# Substitutions in an antibody Fv against the RimM PRC barrel

The target was the PRC barrel domain of ribosome maturation factor RimM from *Dichelobacter nodosus*.

Target sequence: NGQYYWTDVLGLTVINRSGEHLGKVCDIFETGANDVLVINKDGQEYLIPFISERYIDRIDFENKYLYVDWQMAW

Starting Fv, with each chain numbered sequentially: VH: QVQLVQSGAEVKKPGSSVKVSCKASGGTFSLYIIHWVRQAPGQGLEYLGYIIVLIDDANYNEKFKGRVTITADKSTSTAYMELSSLRSEDTAVYYCARNSHMYAGEALDYWGQGTMVTVSS VL: DVVMTQSPLSLPVTLGQPASISCRSSQSTLDSRGRSILYWFQQRPGQSPRRLIYKASNRSSGVPDRFSGSGSGTDFTLKISRVEAEDVGVYYCMQLLPLLVTFGQGTKLEIK

Modelled complex:
């Protein structure tokens, strides 16, 4: 239940703690030390560190949501 | 206005180390990815590595692994590149450059002014 | 390792004439979604590099429309439709994948 493949995260809709839809996961890559999500919102791509309990709150595979502690930079 | 201001020129002996600083202003430093690039006199651009400042995650060009250390200090909005075991071939201008706001694909949009490091015996 | 190869390495051009610089990657520059992650930079004499083109064909803010990028996969071209005196400098292509960078050797553009 805490285990998943990277491909299972692709396409999930990303929602922050304010209920704001931040976009969809379009890629994930590793840096050697950490995994990093790529989120597409309206053609723009953003990086969110894929670090559980720091930036990632939980994953809802049934409803296809990824809950994060993140605010989009303006 | 976003700016990256680097430390001044340095003259070093072979076998020593150099630490170049890159101070950011005009934005949110913790959200930057800072890249380091060098250019030997009359030569092209050569990549050293990067740091994702928010998570203190540094990664290096394999050519320089073991000799280069990239760090960041969020409290002073300053990134650092340290190169050890210097050789004459390390004589170059060293640049920092950034991604703003962790955008994928909008890399290296602002550059520092460069820091000349001369390694001579 | 990825090698980026530019051609020509030296490019003398008459003012007002077009210029074309090619860049070839030893491996595909396509990301998992089929997009080419390829950049072009300009370095004027004595200055830091300046980004001209991102993602193969998109001009950076403040870059004149006489600069254009094209290509996909492994082969890319930077074109200047009408060379001006201020265009003198060295031009580099660059691949970013995912965050690690490889530069081409550079192409020195001069007015003849």
């Amino acid at each position: 239940n805490g285990q998943y493949y990277w491909t299972d995260v692709l396409g999930l809709t990303v929602i922050n703690r304010s209920g704001e839809h931040l976009g969809k996961v379009c890629d994930i890559f590793e840096t050697g030390a950490n995994d990093v999500l790529v989120i597409n919102k309206d053609g723009q791509e953003y990086l969110i560190p894929f670090i559980s309990e720091r930036y990632i709150d939980r994953i809802d595979f049934e409803n296809k949501y990824l809950y994060v502690d993140w605010q989009m930079a303006w | 206005q976003v700016q990256l201001v680097q430390s001044g020129a340095e003259v070093k002996k072979p076998g020593s180390s150099v630490k170049v600083s890159c101070k950011a202003s005009g934005g949110t430093f913790s959200l930057y990815i800072i890249h380091w690039v060098r250019q030997a006199p009359g030569q092209g651009l050569e990549y050293l590595g990067y740091i994702i400042v928010l998570i203190d995650d540094a990664n290096y060009n394999e050519k320089f692994k073991g000799r280069v250390t990239i760090t960041a200090d969020k409290s002073t909005s300053t990134a650092y590149m340290e190169l050890s075991s210097l050789r004459s071939e390390d004589t170059a201008v060293y640049y920092c450059a950034r991604n703003s706001h962790m955008y994928a694909g909008e890399a290296l949009d602002y550059w520092g002014q460069g820091t000349m490091v001369t390694v001579s015996s | 390792d990825v090698v980026m190869t530019q051609s020509p390495l030296s490019l003398p051009v008459t003012l007002g004439q077009p210029a074309s610089i090619s860049c070839r990657s030893s491996q595909s520059t396509l990301d998992s979604r089929g997009r080419s992650i390829l950049y072009w930079f300009q370095q004027r004499p004595g200055q830091s590099p300046r980004r001209l083109i991102y993602k193969a064909s998109n001009r950076s803010s403040g870059v004149p429309d006489r600069f254009s990028g094209s290509g996909s996969g492994t082969d890319f071209t930077l074109k200047i439709s009408r060379v001006e005196a201020e265009d003198v400098g060295v031009y580099y292509c660059m691949q970013l994948l995912p965050l690690l960078v490889t530069f081409g050797q550079g192409t020195k553009l001069e007015i003849k």

All structures and binding outcomes described here came from computation, not from measurement.

## Round 1: light L99V

Light L99, in CDR-L3, rested against target F29 and was shortened to valine. The variant ranked far worse than the starting design, which remained the best design so far. No reliable pose emerged, but valine branches closer to the backbone than leucine and may have been unable to reach the aromatic ring.

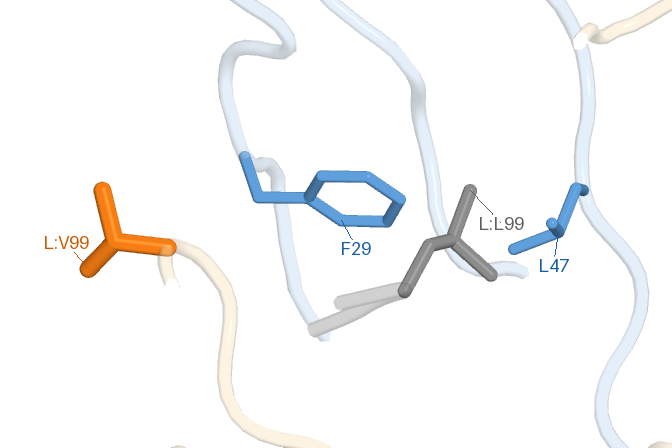
Light L99V laid onto the earlier pose near target F29 and L47, with the old side chain gray, the new one orange and target residues blue. In every panel, a dashed line is a polar contact in that particular model; the text follows the consensus of the predictions, so the two can differ.

## Round 2: heavy Y103K, light R35E

Heavy Y103 in CDR-H3, which grazed target E45 and Y46, became lysine. Light R35 in CDR-L1, which formed a salt bridge with target E45, became glutamate. Predicted binding was much weaker, and both were dropped. The complex could not be modelled with confidence. Repulsion between the new glutamate and target E45 was a plausible cause, though the lysine may have contributed.

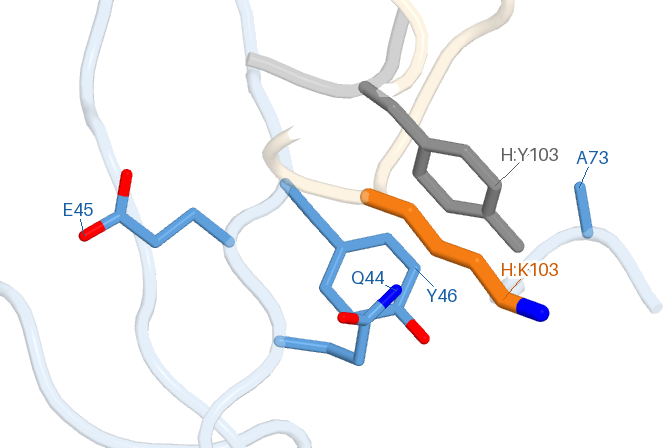
Heavy Y103K on the earlier pose, beside target Q44, E45 and Y46.

## Round 3: heavy I33M, heavy Y103L

Methionine replaced heavy I33, a CDR-H1 residue in faint contact with target L47, while leucine replaced heavy Y103 beside target E45 and Y46. Computed binding went down sharply, so neither was kept. The pose was uncertain, and the marginal contacts of the original residues did not explain so large a loss.

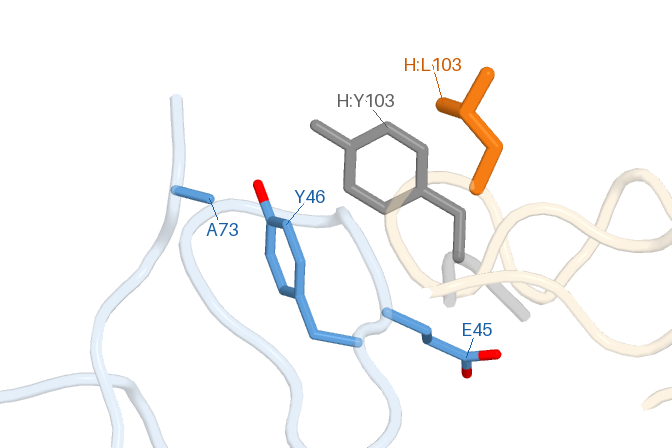
Heavy Y103L with target E45, Y46 and A73.

## Round 4: heavy I55V, heavy Y103W

Heavy I55 in CDR-H2, nestled among target N34, P49, I51 and Y55, was trimmed to valine, and the lightly engaged heavy Y103 was enlarged to tryptophan. The pair was predicted to destabilize the complex greatly and was discarded. No dependable structure resulted. Valine may have underfilled a largely hydrophobic patch, or the bulky indole may have crowded CDR-H3.

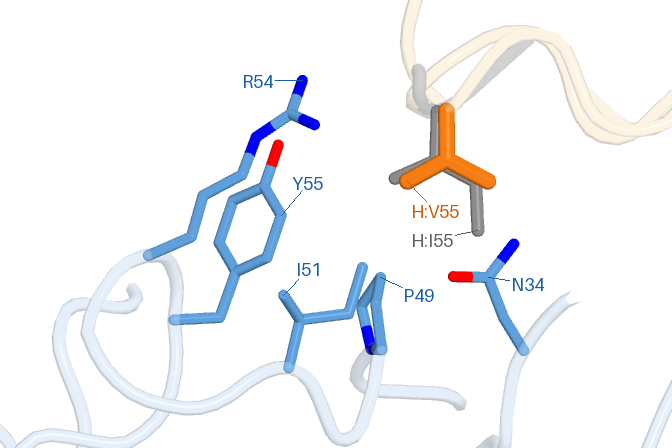
Heavy I55V on the earlier pose, among target N34, P49, I51 and Y55.

## Round 5: heavy D57E, heavy Y103M

Heavy D57 in CDR-H2 hydrogen-bonded to target T31 and N34. It became glutamate, while heavy Y103, at the fringe of target E45 and Y46, became methionine. This variant ranked far below the best design so far and had no well-defined pose. Glutamate kept the charge, but its extra methylene could have pushed the carboxylate past its partners. The methionine's share could not be separated.

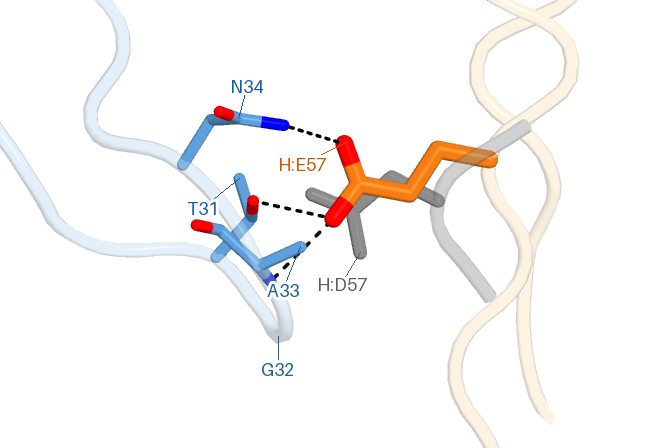
Heavy D57E beside the target loop from T31 to N34.

## Round 6: heavy M102E, light L99K

Two hydrophobic residues were given charges: heavy M102 in CDR-H3, which brushed target Y46, and light L99, which lay against target F29. The combination was computed to be highly unfavorable and was set aside. New contacts could not be assigned. Burying a charge without a partner costs hydration energy, a penalty that either substitution might have paid.

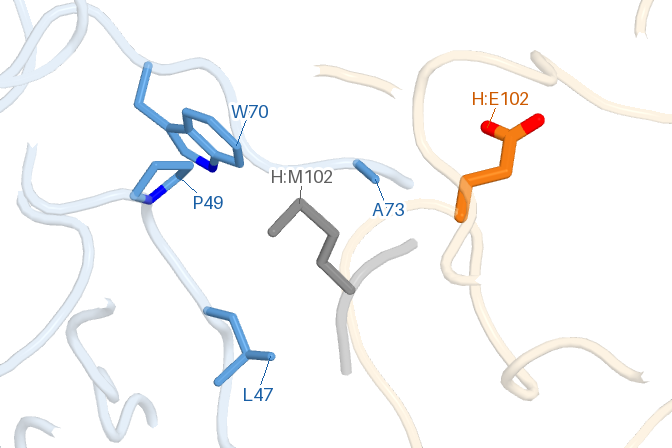
Heavy M102E on the earlier pose, near target L47, P49 and W70.

## Round 7: heavy N59Q, heavy Y103P

Heavy N59 in CDR-H2 leaned on target T31 and hydrogen-bonded to its backbone. It was lengthened to glutamine, and heavy Y103, skimming target E45 and Y46, became proline. Predicted binding was far weaker, and neither went forward. The model settled on no clear arrangement. Glutamine may have misplaced the amide, while proline, with its restricted backbone, may have reshaped CDR-H3.

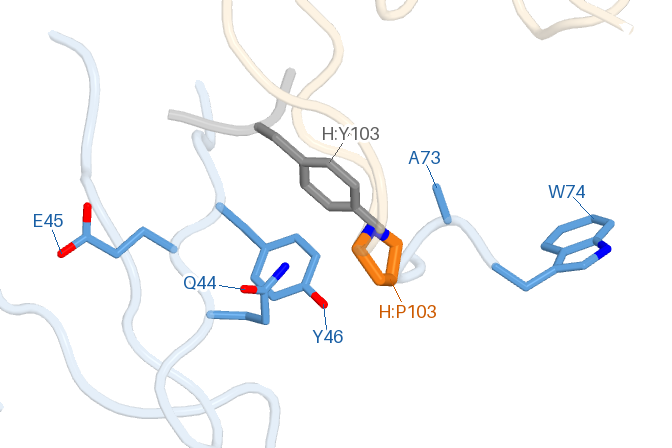
Heavy Y103P on the earlier pose, near target E45, Y46 and W74.

## Round 8: heavy D57Q

Heavy D57, the hydrogen-bond partner of target T31 and N34, was changed on its own to glutamine. Computed binding fell steeply, so aspartate stayed. Although the variant's contacts were unresolved, a longer, neutral side chain probably matched this target loop less well than a short carboxylate.

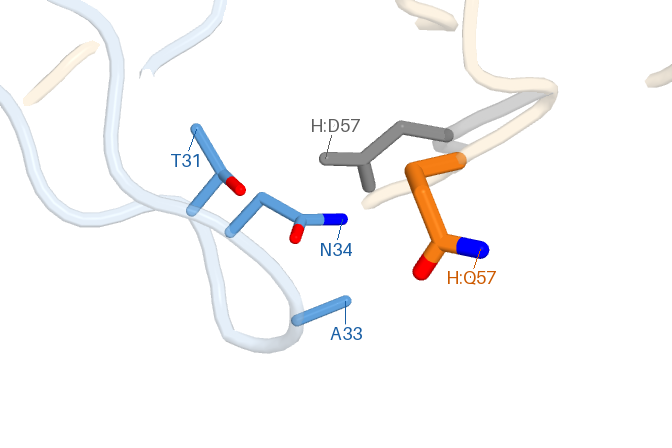
Heavy D57Q with target T31, A33 and N34.

## Round 9: light R35I

Isoleucine took the place of light R35, which had paired with target E45. The design ranked much worse and was not retained. It could not be placed reliably on the target. Since isoleucine added no repelling charge, losing the salt bridge may have been costly in itself.

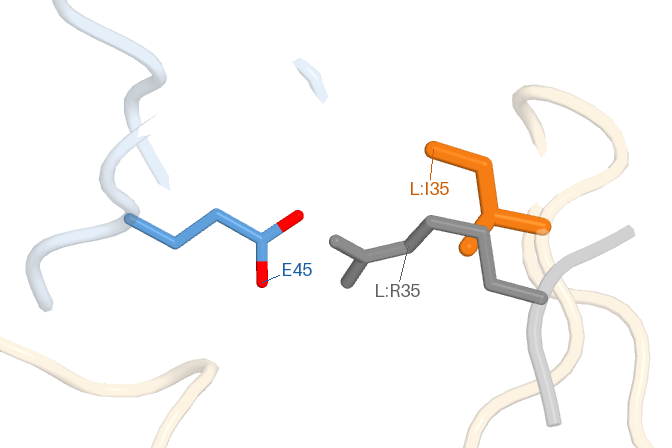
Light R35I with target E45.

## Round 10: heavy I52S, heavy E106S

Serine replaced both heavy I52 in CDR-H2, which only just reached target T31 and V36, and heavy E106 in CDR-H3, which had no consistent target contact. Together they were predicted to destabilize the complex severely and were dropped. No trustworthy pose was found, and the original contacts offered little explanation. Either residue might have helped support the antibody's own loops.

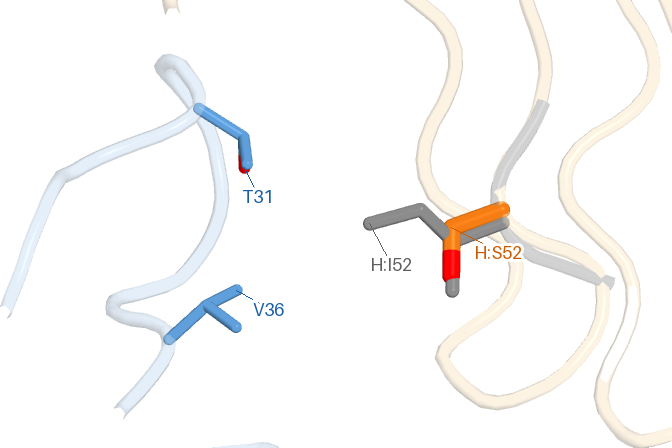
Heavy I52S on the earlier pose, near target T31 and V36.

## Round 11: light L99I

Light L99, against target F29, was exchanged for its isomer isoleucine. Predicted binding was weaker, and leucine was kept. The new geometry was uncertain, but size and hydrophobicity had hardly changed, which pointed to shape. Like valine, isoleucine branches at the β-carbon and may have met the ring less snugly.

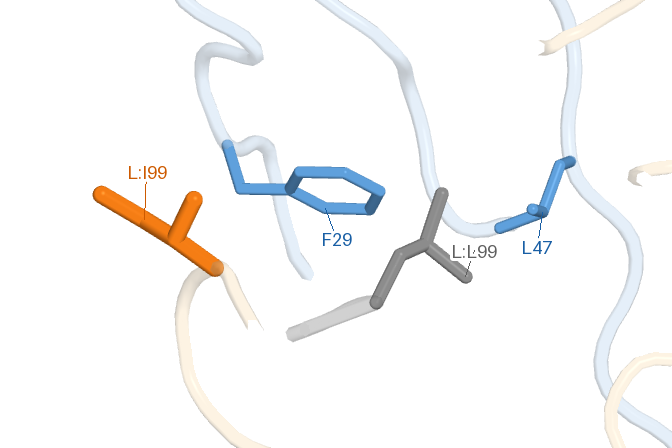
Light L99I on the earlier pose, near target F29 and L47.

## Round 12: heavy L54D

Heavy L54 in CDR-H2 sat against target P49, Y55 and W70 and was replaced by aspartate. The substitution was computed to be unfavorable and was not adopted. No convincing pose accompanied it. Those target rings formed a mostly nonpolar surface, which probably offered a carboxylate little in return for its lost water.

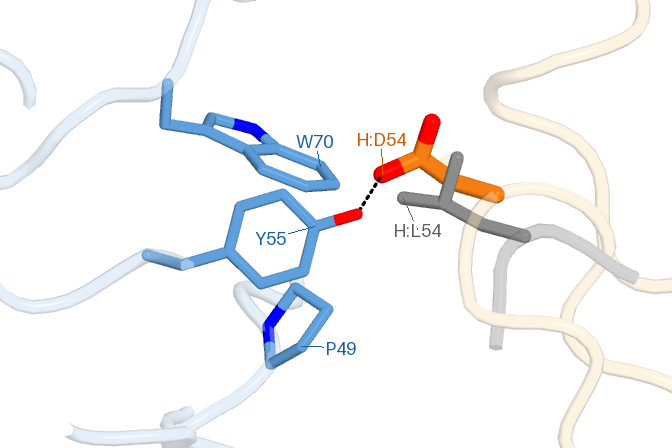
Heavy L54D with target P49, Y55 and W70.

## Round 13: light P98W

Tryptophan was substituted for light P98, a CDR-L3 residue in contact with target F29. The variant ranked far worse, leaving proline in place. Its binding mode was unclear. Proline can both stack on an aromatic ring and stiffen a loop, and the much larger tryptophan may have upset either role.

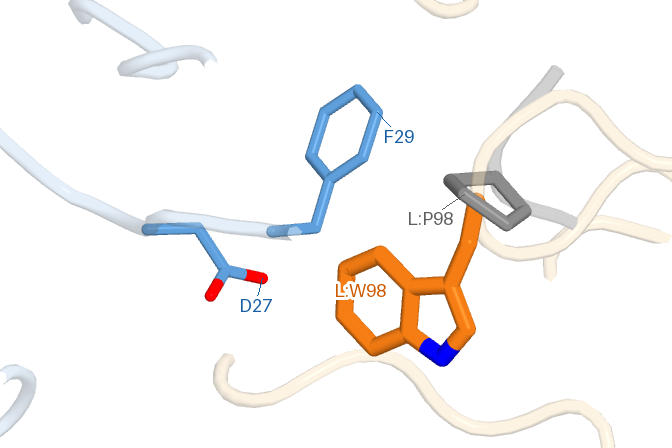
Light P98W with target D27 and F29.

## Round 14: heavy D57T

Heavy D57, hydrogen-bonded to target T31 and N34, next became threonine. Computed binding went down by a wide margin, and the change was discarded. Again the complex was poorly defined. Taken with the glutamate and glutamine variants, this suggested that the site favored aspartate's particular combination of reach and hydrogen-bond acceptors.

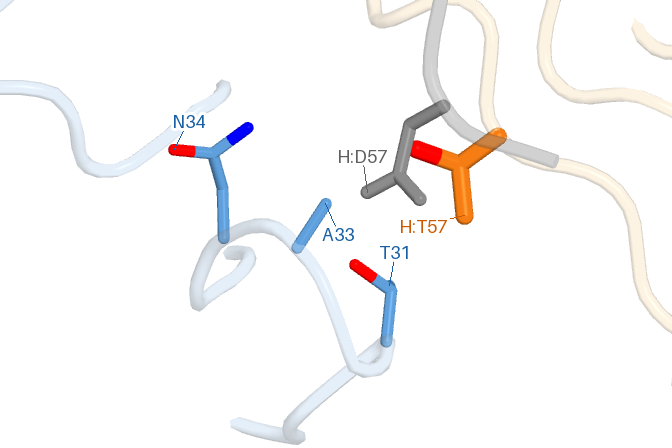
Heavy D57T with target T31, A33 and N34.

## Round 15: heavy I55Y

Heavy I55, surrounded by target N34, P49, I51 and Y55, was enlarged to tyrosine. This was computed to be strongly unfavorable, so the starting design was still the best design so far. There was no reliable pose to inspect, but the ring may have been too large for a space that fitted isoleucine closely.

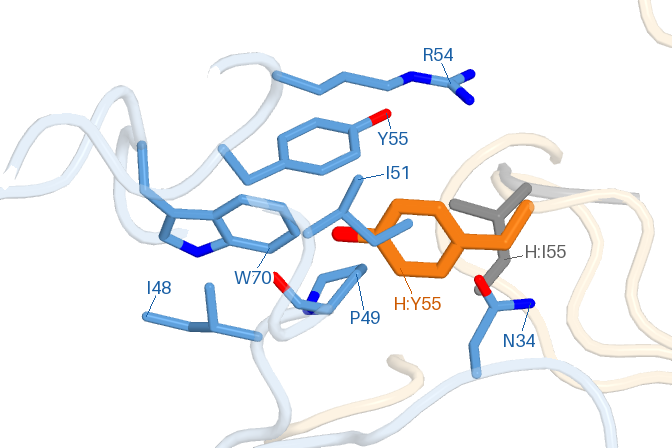
Heavy I55Y on the earlier pose, among target N34, P49, I51 and Y55.

## Round 16: heavy H101M, light S32R

Heavy H101 in CDR-H3, in glancing contact with target W74, became methionine. Light S32 in CDR-L1, hydrogen-bonded to target D27, became arginine. Predicted binding was far stronger, and both substitutions were carried forward in the new best design so far.

Heavy M101 lay against target L47 and P49 and made a backbone-to-backbone hydrogen bond with L47. Light R32 contacted target W6 and D27, formed a salt bridge with D27 and hydrogen-bonded to the backbone of target I28. Heavy M102 also gained contact with target M72. Flexible, nonpolar methionine probably helped CDR-H3 settle along the target strand, while arginine supplied reach and a complementary charge. Neither was tested alone, so the credit could not be divided.

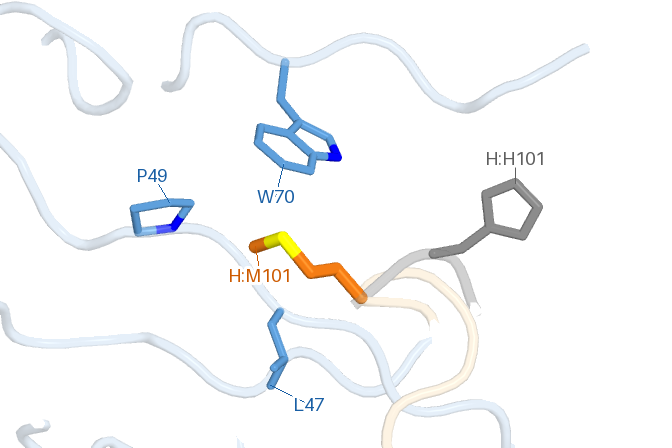
Heavy H101M near target L47, P49 and W70, with the old binder laid onto the new pose.

## Round 17: heavy I33Y

Heavy I33, which made only light contact with target L47, was changed to tyrosine. The result ranked far worse than the round 16 design, and isoleucine stayed. No credible pose was obtained. A sparse contact need not mean spare room, and the ring may have crowded the target or neighboring antibody loops.

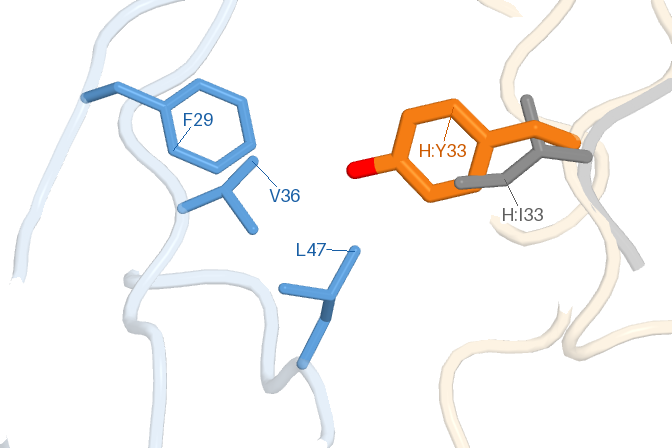
Heavy I33Y on the earlier pose, near target F29, V36 and L47.

## Round 18: heavy A104Y

Heavy A104 in CDR-H3 touched target Y46 and L47 and shared a backbone-to-backbone hydrogen bond with target E45. Replacing it with tyrosine was predicted to stabilize the complex, and the substitution was kept.

Heavy Y104 preserved that hydrogen bond and rested against target V38, E45 and L47. Elsewhere, heavy M102 gained contact with target W74, and heavy N59 recovered its hydrogen bond to the backbone of target T31. The ring probably covered more of the target's sheet without disturbing the backbone pairing.

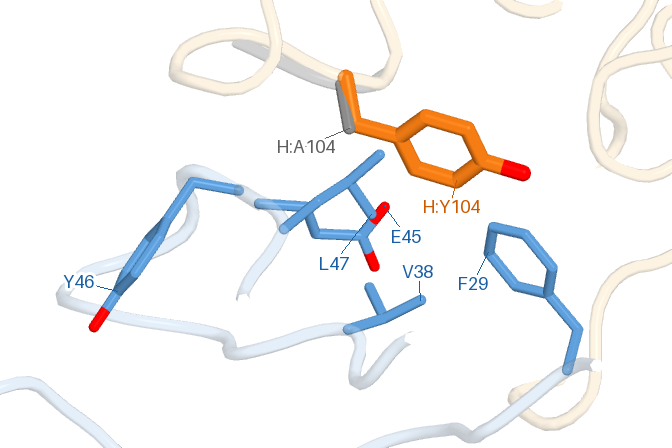
Heavy A104Y with target V38, E45, Y46 and L47.

## The resulting design

The best design overall came from round 18 and carried heavy H101M, heavy A104Y and light S32R. It ranked far better than the start, and its interface was predicted with confidence.

Final Fv: VH: QVQLVQSGAEVKKPGSSVKVSCKASGGTFSLYIIHWVRQAPGQGLEYLGYIIVLIDDANYNEKFKGRVTITADKSTSTAYMELSSLRSEDTAVYYCARNSMMYYGEALDYWGQGTMVTVSS VL: DVVMTQSPLSLPVTLGQPASISCRSSQSTLDRRGRSILYWFQQRPGQSPRRLIYKASNRSSGVPDRFSGSGSGTDFTLKISRVEAEDVGVYYCMQLLPLLVTFGQGTKLEIK

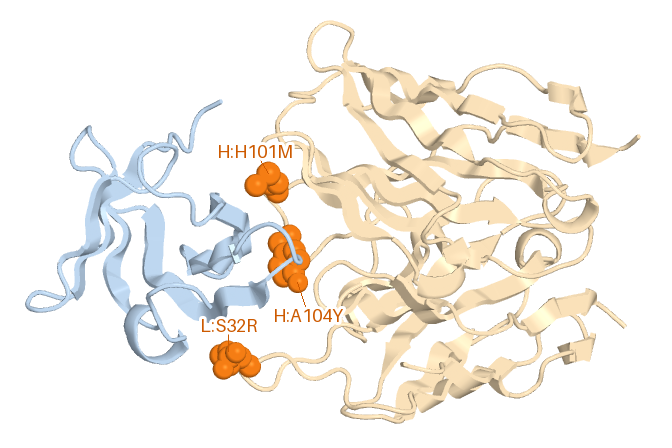
The whole final complex, with the target pale blue, the binder pale orange and the side chains that differ from the start as orange spheres.

## What this target wants from a binder

The predictions favored a CDR-H3 whose backbone paired with the target strand at E45 and L47, with methionine at heavy 101 and tyrosine at heavy 104 covering nearby nonpolar surface. Heavy M102 and heavy L31 extended that coverage around target W70, M72 and W74.

Other hydrophobic sites appeared to need a close fit: leucine at heavy 54 and isoleucine at heavy 55 against target P49 and Y55, and proline and leucine at light 98 and 99 against target F29.

Among polar contacts, the predictions favored short side chains at the target's T31–N34 loop, namely aspartate at heavy 57 and asparagine at heavy 59. Arginines in CDR-L1 matched the target's acids, with light R32 meeting D27, and light R33 and R35 meeting E45. The preferences at heavy 59, heavy 101 and light 32 rested only on paired substitutions, and heavy L31 and light R33 were never varied.

The predictions disfavored charges on hydrophobic patches, loss of the light R35 salt bridge, replacement of heavy D57 and β-branching at light 99. Aromatic bulk was computed to be favorable at heavy 104, but unfavorable at heavy 33, heavy 55 and light 98.